The binder covers a patch of β-strands and adjoining loops on the crossover junction endodeoxyribonuclease RusA, where aromatic and aliphatic side chains lie among lysines and acidic residues. It is an antibody Fv, with VH and VL each numbered sequentially. All structures and binding changes described here come from computation, and none has been checked by experiment.

Target sequence: MMKTEFFMPMIPPTVTAQEHKVTVSHGKPIFYDPPEVRSAKAKLTAYLSQHKPDKPYKKGVRLTTKWLFPKEQHKDGEYRITKPDTDNLQKMLKDCMTVCGFWTDDALVASEICEKFWAANPGIYIKVEVLK

Starting design: VH: EVQLVQSGAEVKKPGSSVKVSCKASGGSMIFYAYSWVRQAPGQGLEWMGGIFLLVDRLNYAQKFQGRVTITADESTSTAYMELSSLRSEDTAVYYCARRSFFTEYYGFDSWGQGTLVTVSS VL: NFMLTQPHSVSESPGKTVTISCTRSSGSITKNSIYWYQQRPGSAPTTVIYRYDKRPSGVPDRFSGSIDSSSNSASLTISGLKTEDEADYYCQSYDKDNDVYVFGGGTKLTVL

Predicted complex (target, then binder):
């Protein structure tokens, strides 16, 4: 059964796509990501590209993500109950995964499991598995 | 630094069950995979199965499928292995072992002290 | 789905060098990383080599690991042999396809 599963050792971003900004170019509004959001997406894309499957998923999938933020003074394994919000993290991640070619359309993600933690070993765990 | 401390030695009769505990100190168990490895007298290491709570993974070696049950209790940082329908050939030292689940690291970085289970009539 | 084969025993004199082989039965030795453990009598195993050729902190540099694709094997080499190196040595890998751990049969090292 086709399955993609990996861990990206990195400091997960704390800024998300919900922080879009607007500017005017040639008299028209242009929506753009702030520099820090562009940097976060570029970093995610660089890590994700190393793990893309040989062929994109074309059937419904379950996406499982575990976000491990540097624990600092928190207990290792404690749930992170502060920003960033899980939905914003998932939106940014799925956008990057779509660009990297993990699936033909992110609408195929019919099931999501997302958790945020404080951790001694920061990173992002990702699993994509075909639904039966 | 994580240390793995196992329950004491047990003597069991054939047909009974044994449950061995493995308490992890110093860190959260949810970010590590815990395996059970046994060693019969004069024999090599044999992987029985493992649990990885972060990713809801529970695997058993085919040889033990149906007889072994591996569980974990996050609140006490304790992993458990229960082996049922014991036979004399199940006499062994049972180890718990830990690994981190980070990019292509699939070795054990910590081992418990071992638990001798003797099965005799 | 694969096995790891080790010699049953090896022996060598103090100060000399010994090599313990670990041969993979199917699929490439490079497909799944190899780990080496030392086990003294009555003790739990401890890691001496991880991911083919890396040493954990505290392991002497006379322990080294290597691979040989032509023989489909990994090796543990111990130079400057000491009597305290007398132990059982196991190689181990992880079968990603079947999600199971595989141990070699173990090698008894005797230092004479």
């Amino acid at each position: 059964m086709m399955k993609t599963e990996f861990f990206m050792p990195m400091i997960p971003p704390t800024v998300t796509a919900q922080e879009h900004k607007v500017t005017v170019s040639h008299g028209k509004p242009i929506f753009y990501d702030p520099p820090e959001v562009r940097s976060a997406k570029a970093k995610l894309t660089a890590y994700l590209s190393q793990h893309k499957p040989d062929k994109p998923y074309k059937k419904g999938v379950r996406l499982t993500t575990k976000w491990l933020f540097p624990k600092e003074q928190h207990k290792d394994g404690e749930y992170r109950i502060t920003k960033p919000d899980t939905d914003n993290l998932q939106k940014m991640l799925k956008d990057c995964m779509t660009v990297c070619g993990f699936w033909t359309d992110d609408a195929l993600v019919a099931s999501e499991i997302c958790e945020k933690f404080w951790a001694a070993n920061p990173g992002i765990y990702i699993k994509v598995e075909v639904l039966k | 630094e994580v240390q793995l401390v196992q329950s004491g030695a047990e003597v069991k009769k054939p047909g009974s069950s044994v449950k061995v505990s493995c308490k992890a100190s110093g860190g959260s168990m949810i970010f590590y995979a815990y395996s059970w490895v046994r060693q019969a007298p004069g024999q090599g290491l044999e992987w029985m199965g493992g649990i990885f709570l972060l990713v809801d993974r529970l695997n058993y070696a085919q040889k033990f499928q149906g007889r072994v049950t591996i569980t974990a209790d996050e609140s006490t940082s304790t992993a458990y292995m229960e082996l049922s329908s014991l036979r004399s050939e199940d006499t062994a030292v049972y180890y718990c072992a830990r690994r981190s689940f980070f990019t292509e690291y699939y070795g054990f970085d910590s081992w418990g002290q071992g638990t001798l289970v003797t099965v005799s009539s | 789905n694969f096995m790891l084969t080790q010699p049953h025993s090896v022996s060598e004199s103090p100060g000399k060098t010994v090599t313990i082989s670990c041969t993979r039965s199917s699929g490439s030795i490079t497909k799944n990383s190899i780990y080496w453990y030392q086990q003294r009598p009555g003790s739990a195993p401890t890691t001496v080599i991880y991911r083919y050729d890396k040493r954990p902190s505290g392991v002497p540099d006379r322990f080294s690991g290597s691979i040989d694709s032509s023989s489909n094997s990994a090796s543990l080499t111990i130079s400057g042999l000491k009597t305290e190196d007398e132990a059982d040595y196991y190689c181990q890998s992880y079968d990603k396809d079947n999600d199971v751990y595989v141990f070699g049969g173990g090698t008894k090292l005797t230092v004479l």

In the starting model, VH S28 rests against target D76, VH I30 against target G77 and F117, and VH F31 across target L68, D76, G77, F117 and A119. In CDR-H2, VH L54 meets target K66 and F117, VH V55 meets target Y125, and VH R57 forms a salt bridge with target E5. CDR-H3 places VH F101 on target Y125 and VH F102 on target F7 and N121. Each candidate is made from the best design so far, called the parent, and compared with it.

The first candidate changes VH S to R at position 28 and F to V at position 101, and is far inferior by the score. Valine may be too short to replace the ring against target Y125, although the candidate has no reliable placement in which to check this.

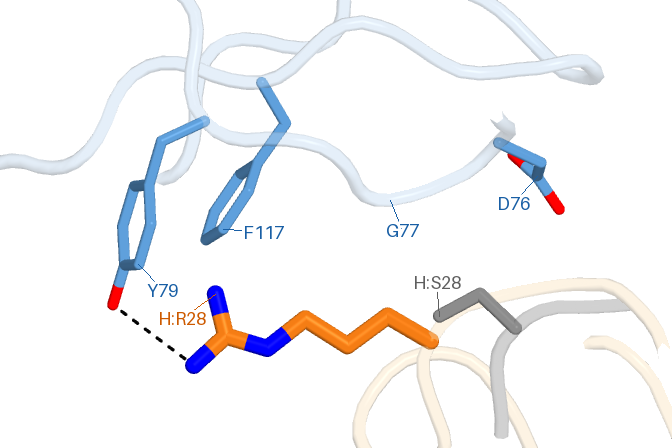
VH S to R at position 28 is shown near target D76, G77 and Y79, with the old side chain gray, the new one orange and target residues blue. These views use one predicted model apiece and draw its polar contacts as dashes; some don't hold up in repeat predictions, and the text doesn't count them.

Changing VH F to R at position 31 and Y to Q at position 32 is expected to hurt greatly. The new contacts are uncertain. Since VH Y32 only grazes target N121, losing the broad packing of VH F31 is the likelier cause.

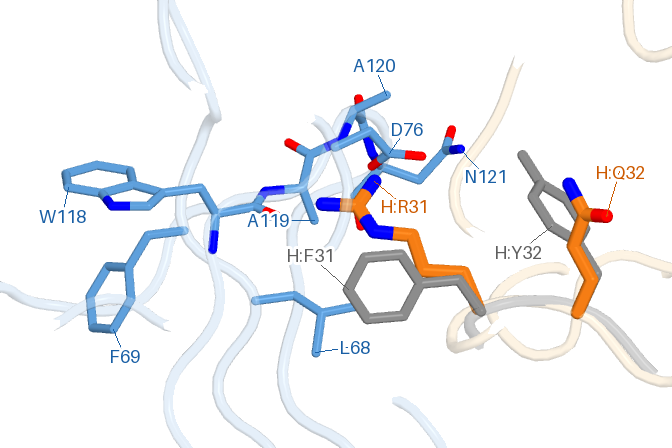
VH R31 and Q32 are overlaid on the parent's pose near target L68, D76 and N121.

With VH V to I at position 55, F to G at position 102 and T to Y at position 103, the modelled interface deteriorates sharply. No dependable pose emerges. Glycine removes the ring that lies on target F7 and may also loosen the loop.

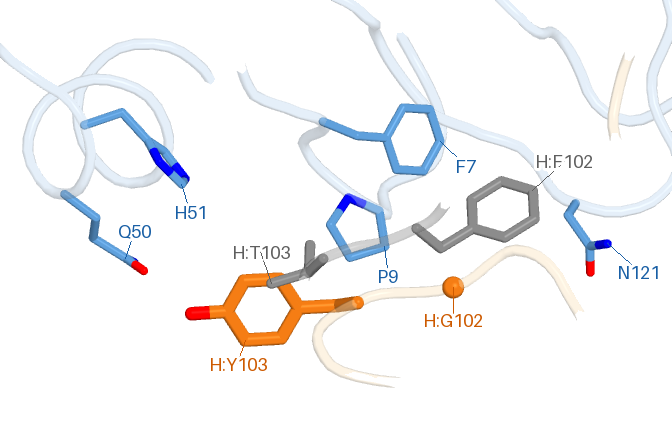
The edits to VH G102 and Y103 appear with target F7, P9 and N121.

The next candidate takes VH F to R at position 31, F to N at position 101 and F to T at position 102, and is predicted to bind much more weakly. Polar groups replace aromatic packing in both CDR-H1 and CDR-H3, plausibly explaining why its placement is unresolved.

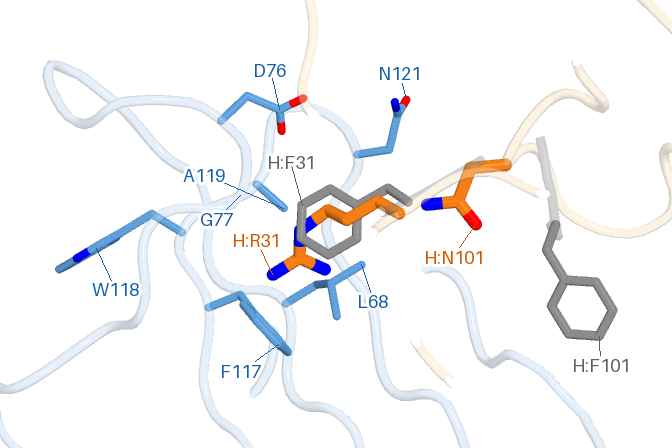
VH R31 and N101 are laid onto the parent's pose with target L68, F117 and N121.

VH S to E at position 28 with F to Y at position 31 is far inferior by the score. The geometry is uncertain, but glutamate could repel target D76, and the tyrosine hydroxyl may not fit where phenylalanine packs.

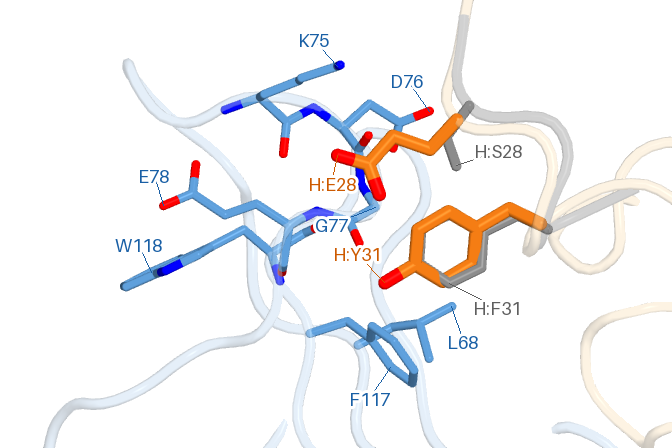
VH E28 and Y31 are superimposed on the parent's pose beside target L68, D76 and F117.

Editing VH S to P at position 28, L to R at position 54 and T to D at position 103 makes the modelled interface deteriorate severely. The parent's VH L54 lies against target K66 and hydrogen-bonds to it through the backbone. Arginine would plausibly bring like charges together, though its location is not established.

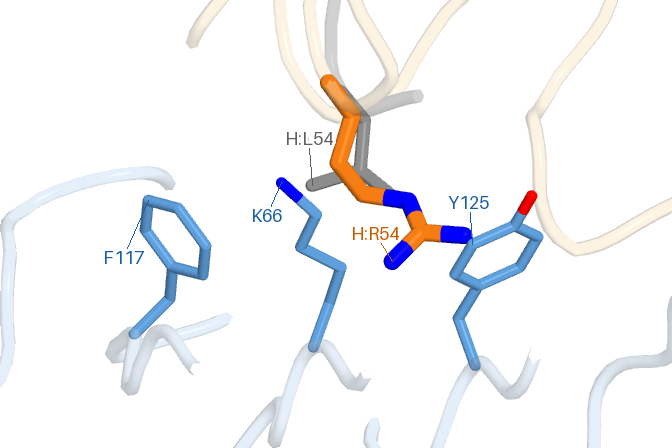
VH R54 is set on the parent's pose among target K66, F117 and Y125.

VH S to D at position 28 and F to E at position 102 are together expected to hurt badly. Without a trustworthy pose, chemistry suggests two costs: a carboxylate beside target D76, and another against the nonpolar ring of target F7.

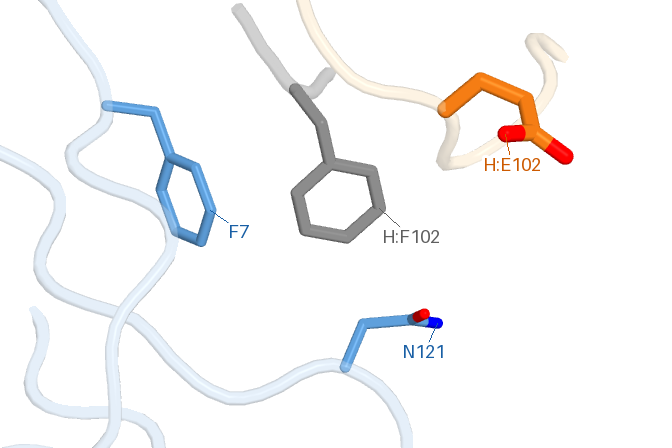
VH E102 is overlaid on the parent's pose by target F7 and N121.

Pairing VH S to D at position 28 with F to A at position 102 gives much weaker predicted binding. The placement is again unclear. A small neutral residue at VH 102 brings no rescue, so the missing ring, the shared aspartate or both may be responsible.

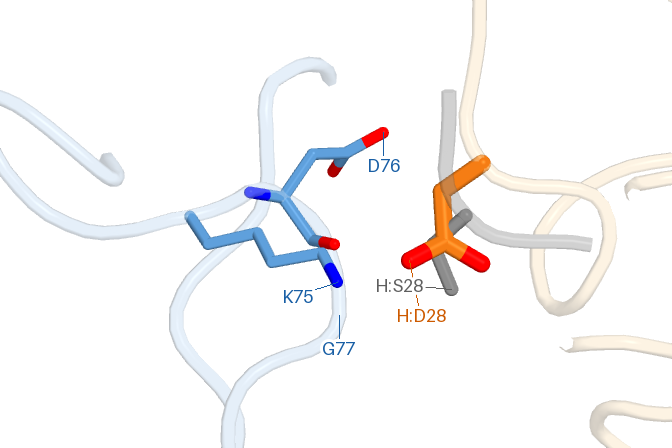
The edit to VH D28 is shown with target K75, D76 and G77.

A candidate with VH S to T at position 28 and R to G at position 57 is inferior by the score, though less drastically. Its contacts are unsettled, but glycine cannot keep the salt bridge to target E5. Relief of the repulsion between VH R57 and target K3 may offset part of that loss.

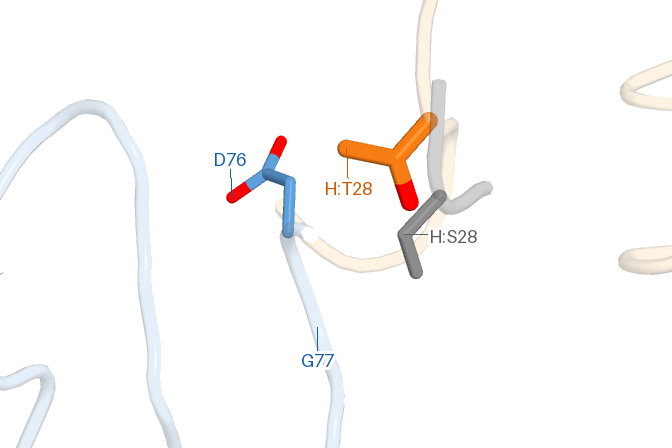
The edit to VH T28 appears beside target D76 and G77.

When VH S to T at position 28 accompanies F to N at position 31, the modelled interface deteriorates greatly. No clear binding mode remains, perhaps because the small, polar asparagine cannot cover target L68, F117 and A119.

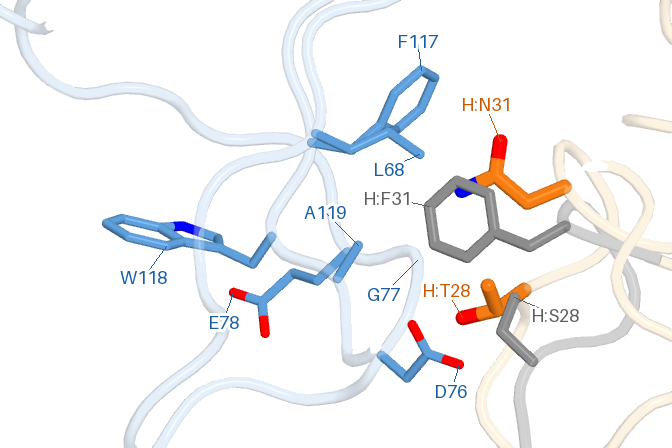
The new VH T28 and N31 are drawn with target L68, D76 and F117.

VH S to Y at position 28 plus I to M at position 30 is predicted to bind far more weakly. Tyrosine may crowd target D76, and flexible methionine may fit target F117 less well, but the model is too uncertain to say.

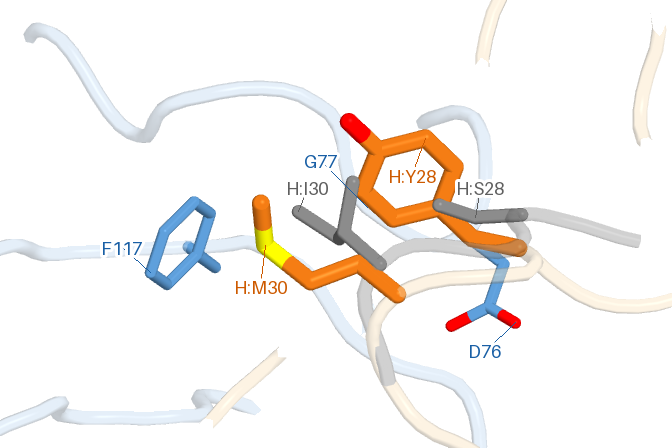
The edits to VH Y28 and M30 are shown near target D76, G77 and F117.

Changing VH F to N at position 101 and T to I at position 103 is expected to hurt severely. The new arrangement is ill defined. VH T103 has no stable target contact in the parent, so suspicion falls on lost packing against target Y125.

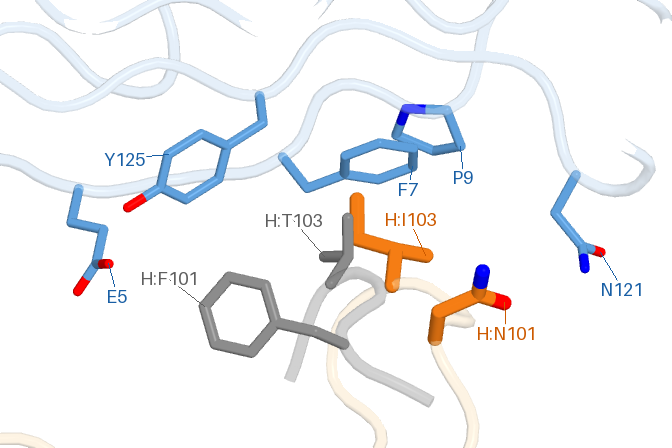
VH N101 and I103 are laid onto the parent's pose near target F7 and Y125.

The combination of VH F to Y at position 31, V to R at position 55 and T to I at position 103 is far inferior by the score. It cannot be placed reliably. Possible costs are the added hydroxyl and a long, charged side chain where valine meets target Y125.

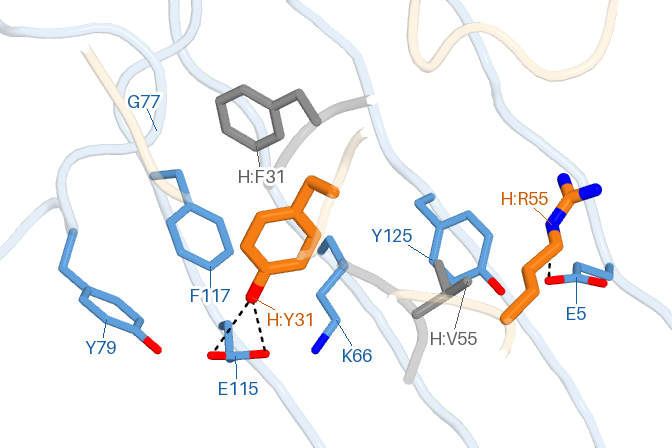
The new VH Y31 and R55 appear with target K66, F117 and Y125.

With VH R to Y at position 57 and F to P at position 101, predicted binding is much weaker. The pose is doubtful, but the edits remove the charge that pairs with target E5 and the ring on target Y125. Proline may also distort CDR-H3.

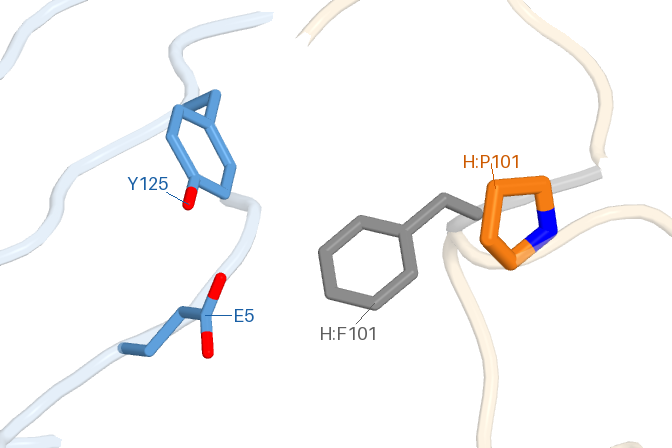
The edit to VH P101 is drawn with target E5 and Y125.

With VH S to A at position 28, F to M at position 101 and E to Y at position 104, the modelled interface improves. VH A28 stays against target D76 and adds a backbone hydrogen bond to it. VH M101 reaches target F7, whereas phenylalanine meets target Y125. Neither residue at VH 104 touches the target steadily, so contacts do not explain its role.

Elsewhere, VL D99 gains a salt bridge with target K3, while VH I30 leaves target G77 and VH R57 nears the like charge of target K127. No single edit can take the credit, and all three carry forward in the new parent.

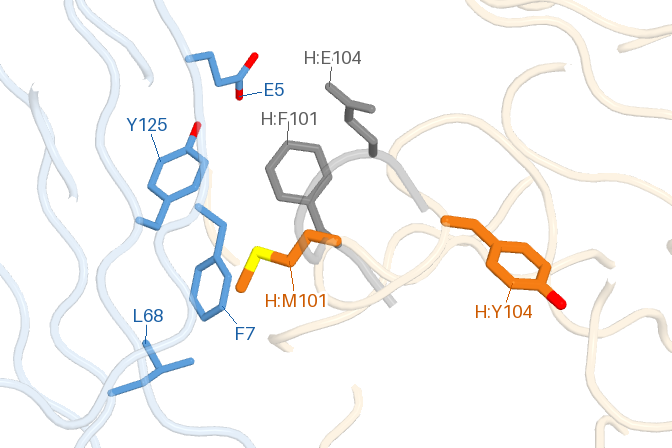
The edits to VH M101 and Y104 are shown with target E5, F7 and Y125.

The next candidate changes VH I to R at position 30 and VL D to Y at position 99, and is predicted to bind more tightly. VH R30 keeps contact with target F117 and adds packing and a hydrogen bond with target Y79, as suits a long side chain with a polar tip. VL Y99 trades the salt bridge to target K3 for a hydrogen bond and packing. These gains appear to outweigh VH F31 slipping off target D76, and the candidate becomes the parent.

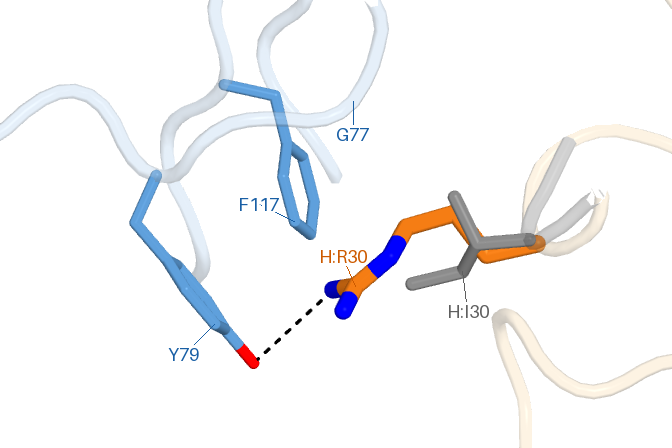
The edit to VH R30 appears with target G77, Y79 and F117.

VH A to F at position 28, R to F at position 30 and M to L at position 101 make a candidate far inferior by the score. Its contacts cannot be assigned. Phenylalanine may crowd target D76 and cannot reproduce arginine's hydrogen bond to target Y79. Branched leucine may fail to span target F7 and Y125 as methionine does in this parent.

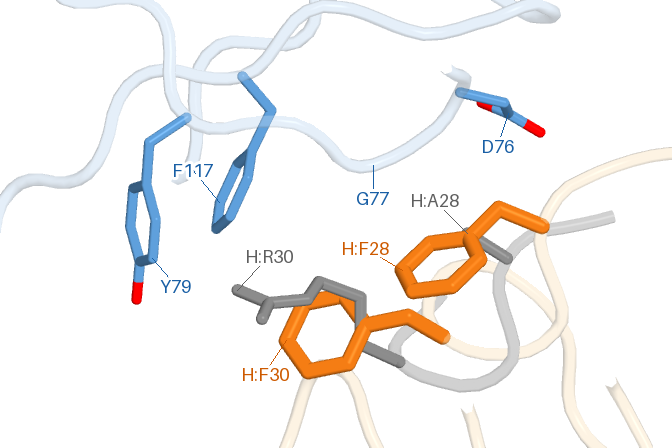
The new VH F28 and F30 are drawn with target D76, Y79 and F117.

The best design therefore carries VH A28, R30, M101 and Y104 with VL Y99. It is far superior to the start by the score, and its interface is modelled with confidence.

Final design: VH: EVQLVQSGAEVKKPGSSVKVSCKASGGAMRFYAYSWVRQAPGQGLEWMGGIFLLVDRLNYAQKFQGRVTITADESTSTAYMELSSLRSEDTAVYYCARRSMFTYYYGFDSWGQGTLVTVSS VL: NFMLTQPHSVSESPGKTVTISCTRSSGSITKNSIYWYQQRPGSAPTTVIYRYDKRPSGVPDRFSGSIDSSSNSASLTISGLKTEDEADYYCQSYDKDNYVYVFGGGTKLTVL

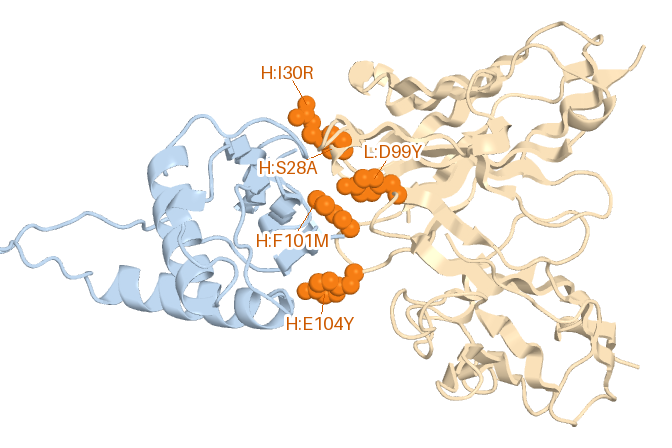
The whole final complex shows the target in pale blue, the binder in pale orange and the side chains that differ from the start as orange spheres.

Against this target, the predictions favor a nonpolar core: phenylalanine at VH 31 over target L68, F117 and A119, phenylalanine at VH 102 and methionine at VH 101 around target F7, and aliphatic residues at VH 54 and 55 against target F117 and Y125. Around that core they favor a small residue at VH 28 beside target D76, arginines at VH 30 and 57 for target Y79 and E5, and tyrosine at VL 99 along target K3. Hydrogen bonds from VH Y106 to the backbone of target E5, and from the backbone of VL D97 to target K3, complete the interface.

Because every candidate combines edits, these preferences are inferences. They argue against replacing VH F31 or F102, putting charge at VH 54 or 55, placing acidic or bulky residues at VH 28, and using short, branched or polar side chains at VH 101.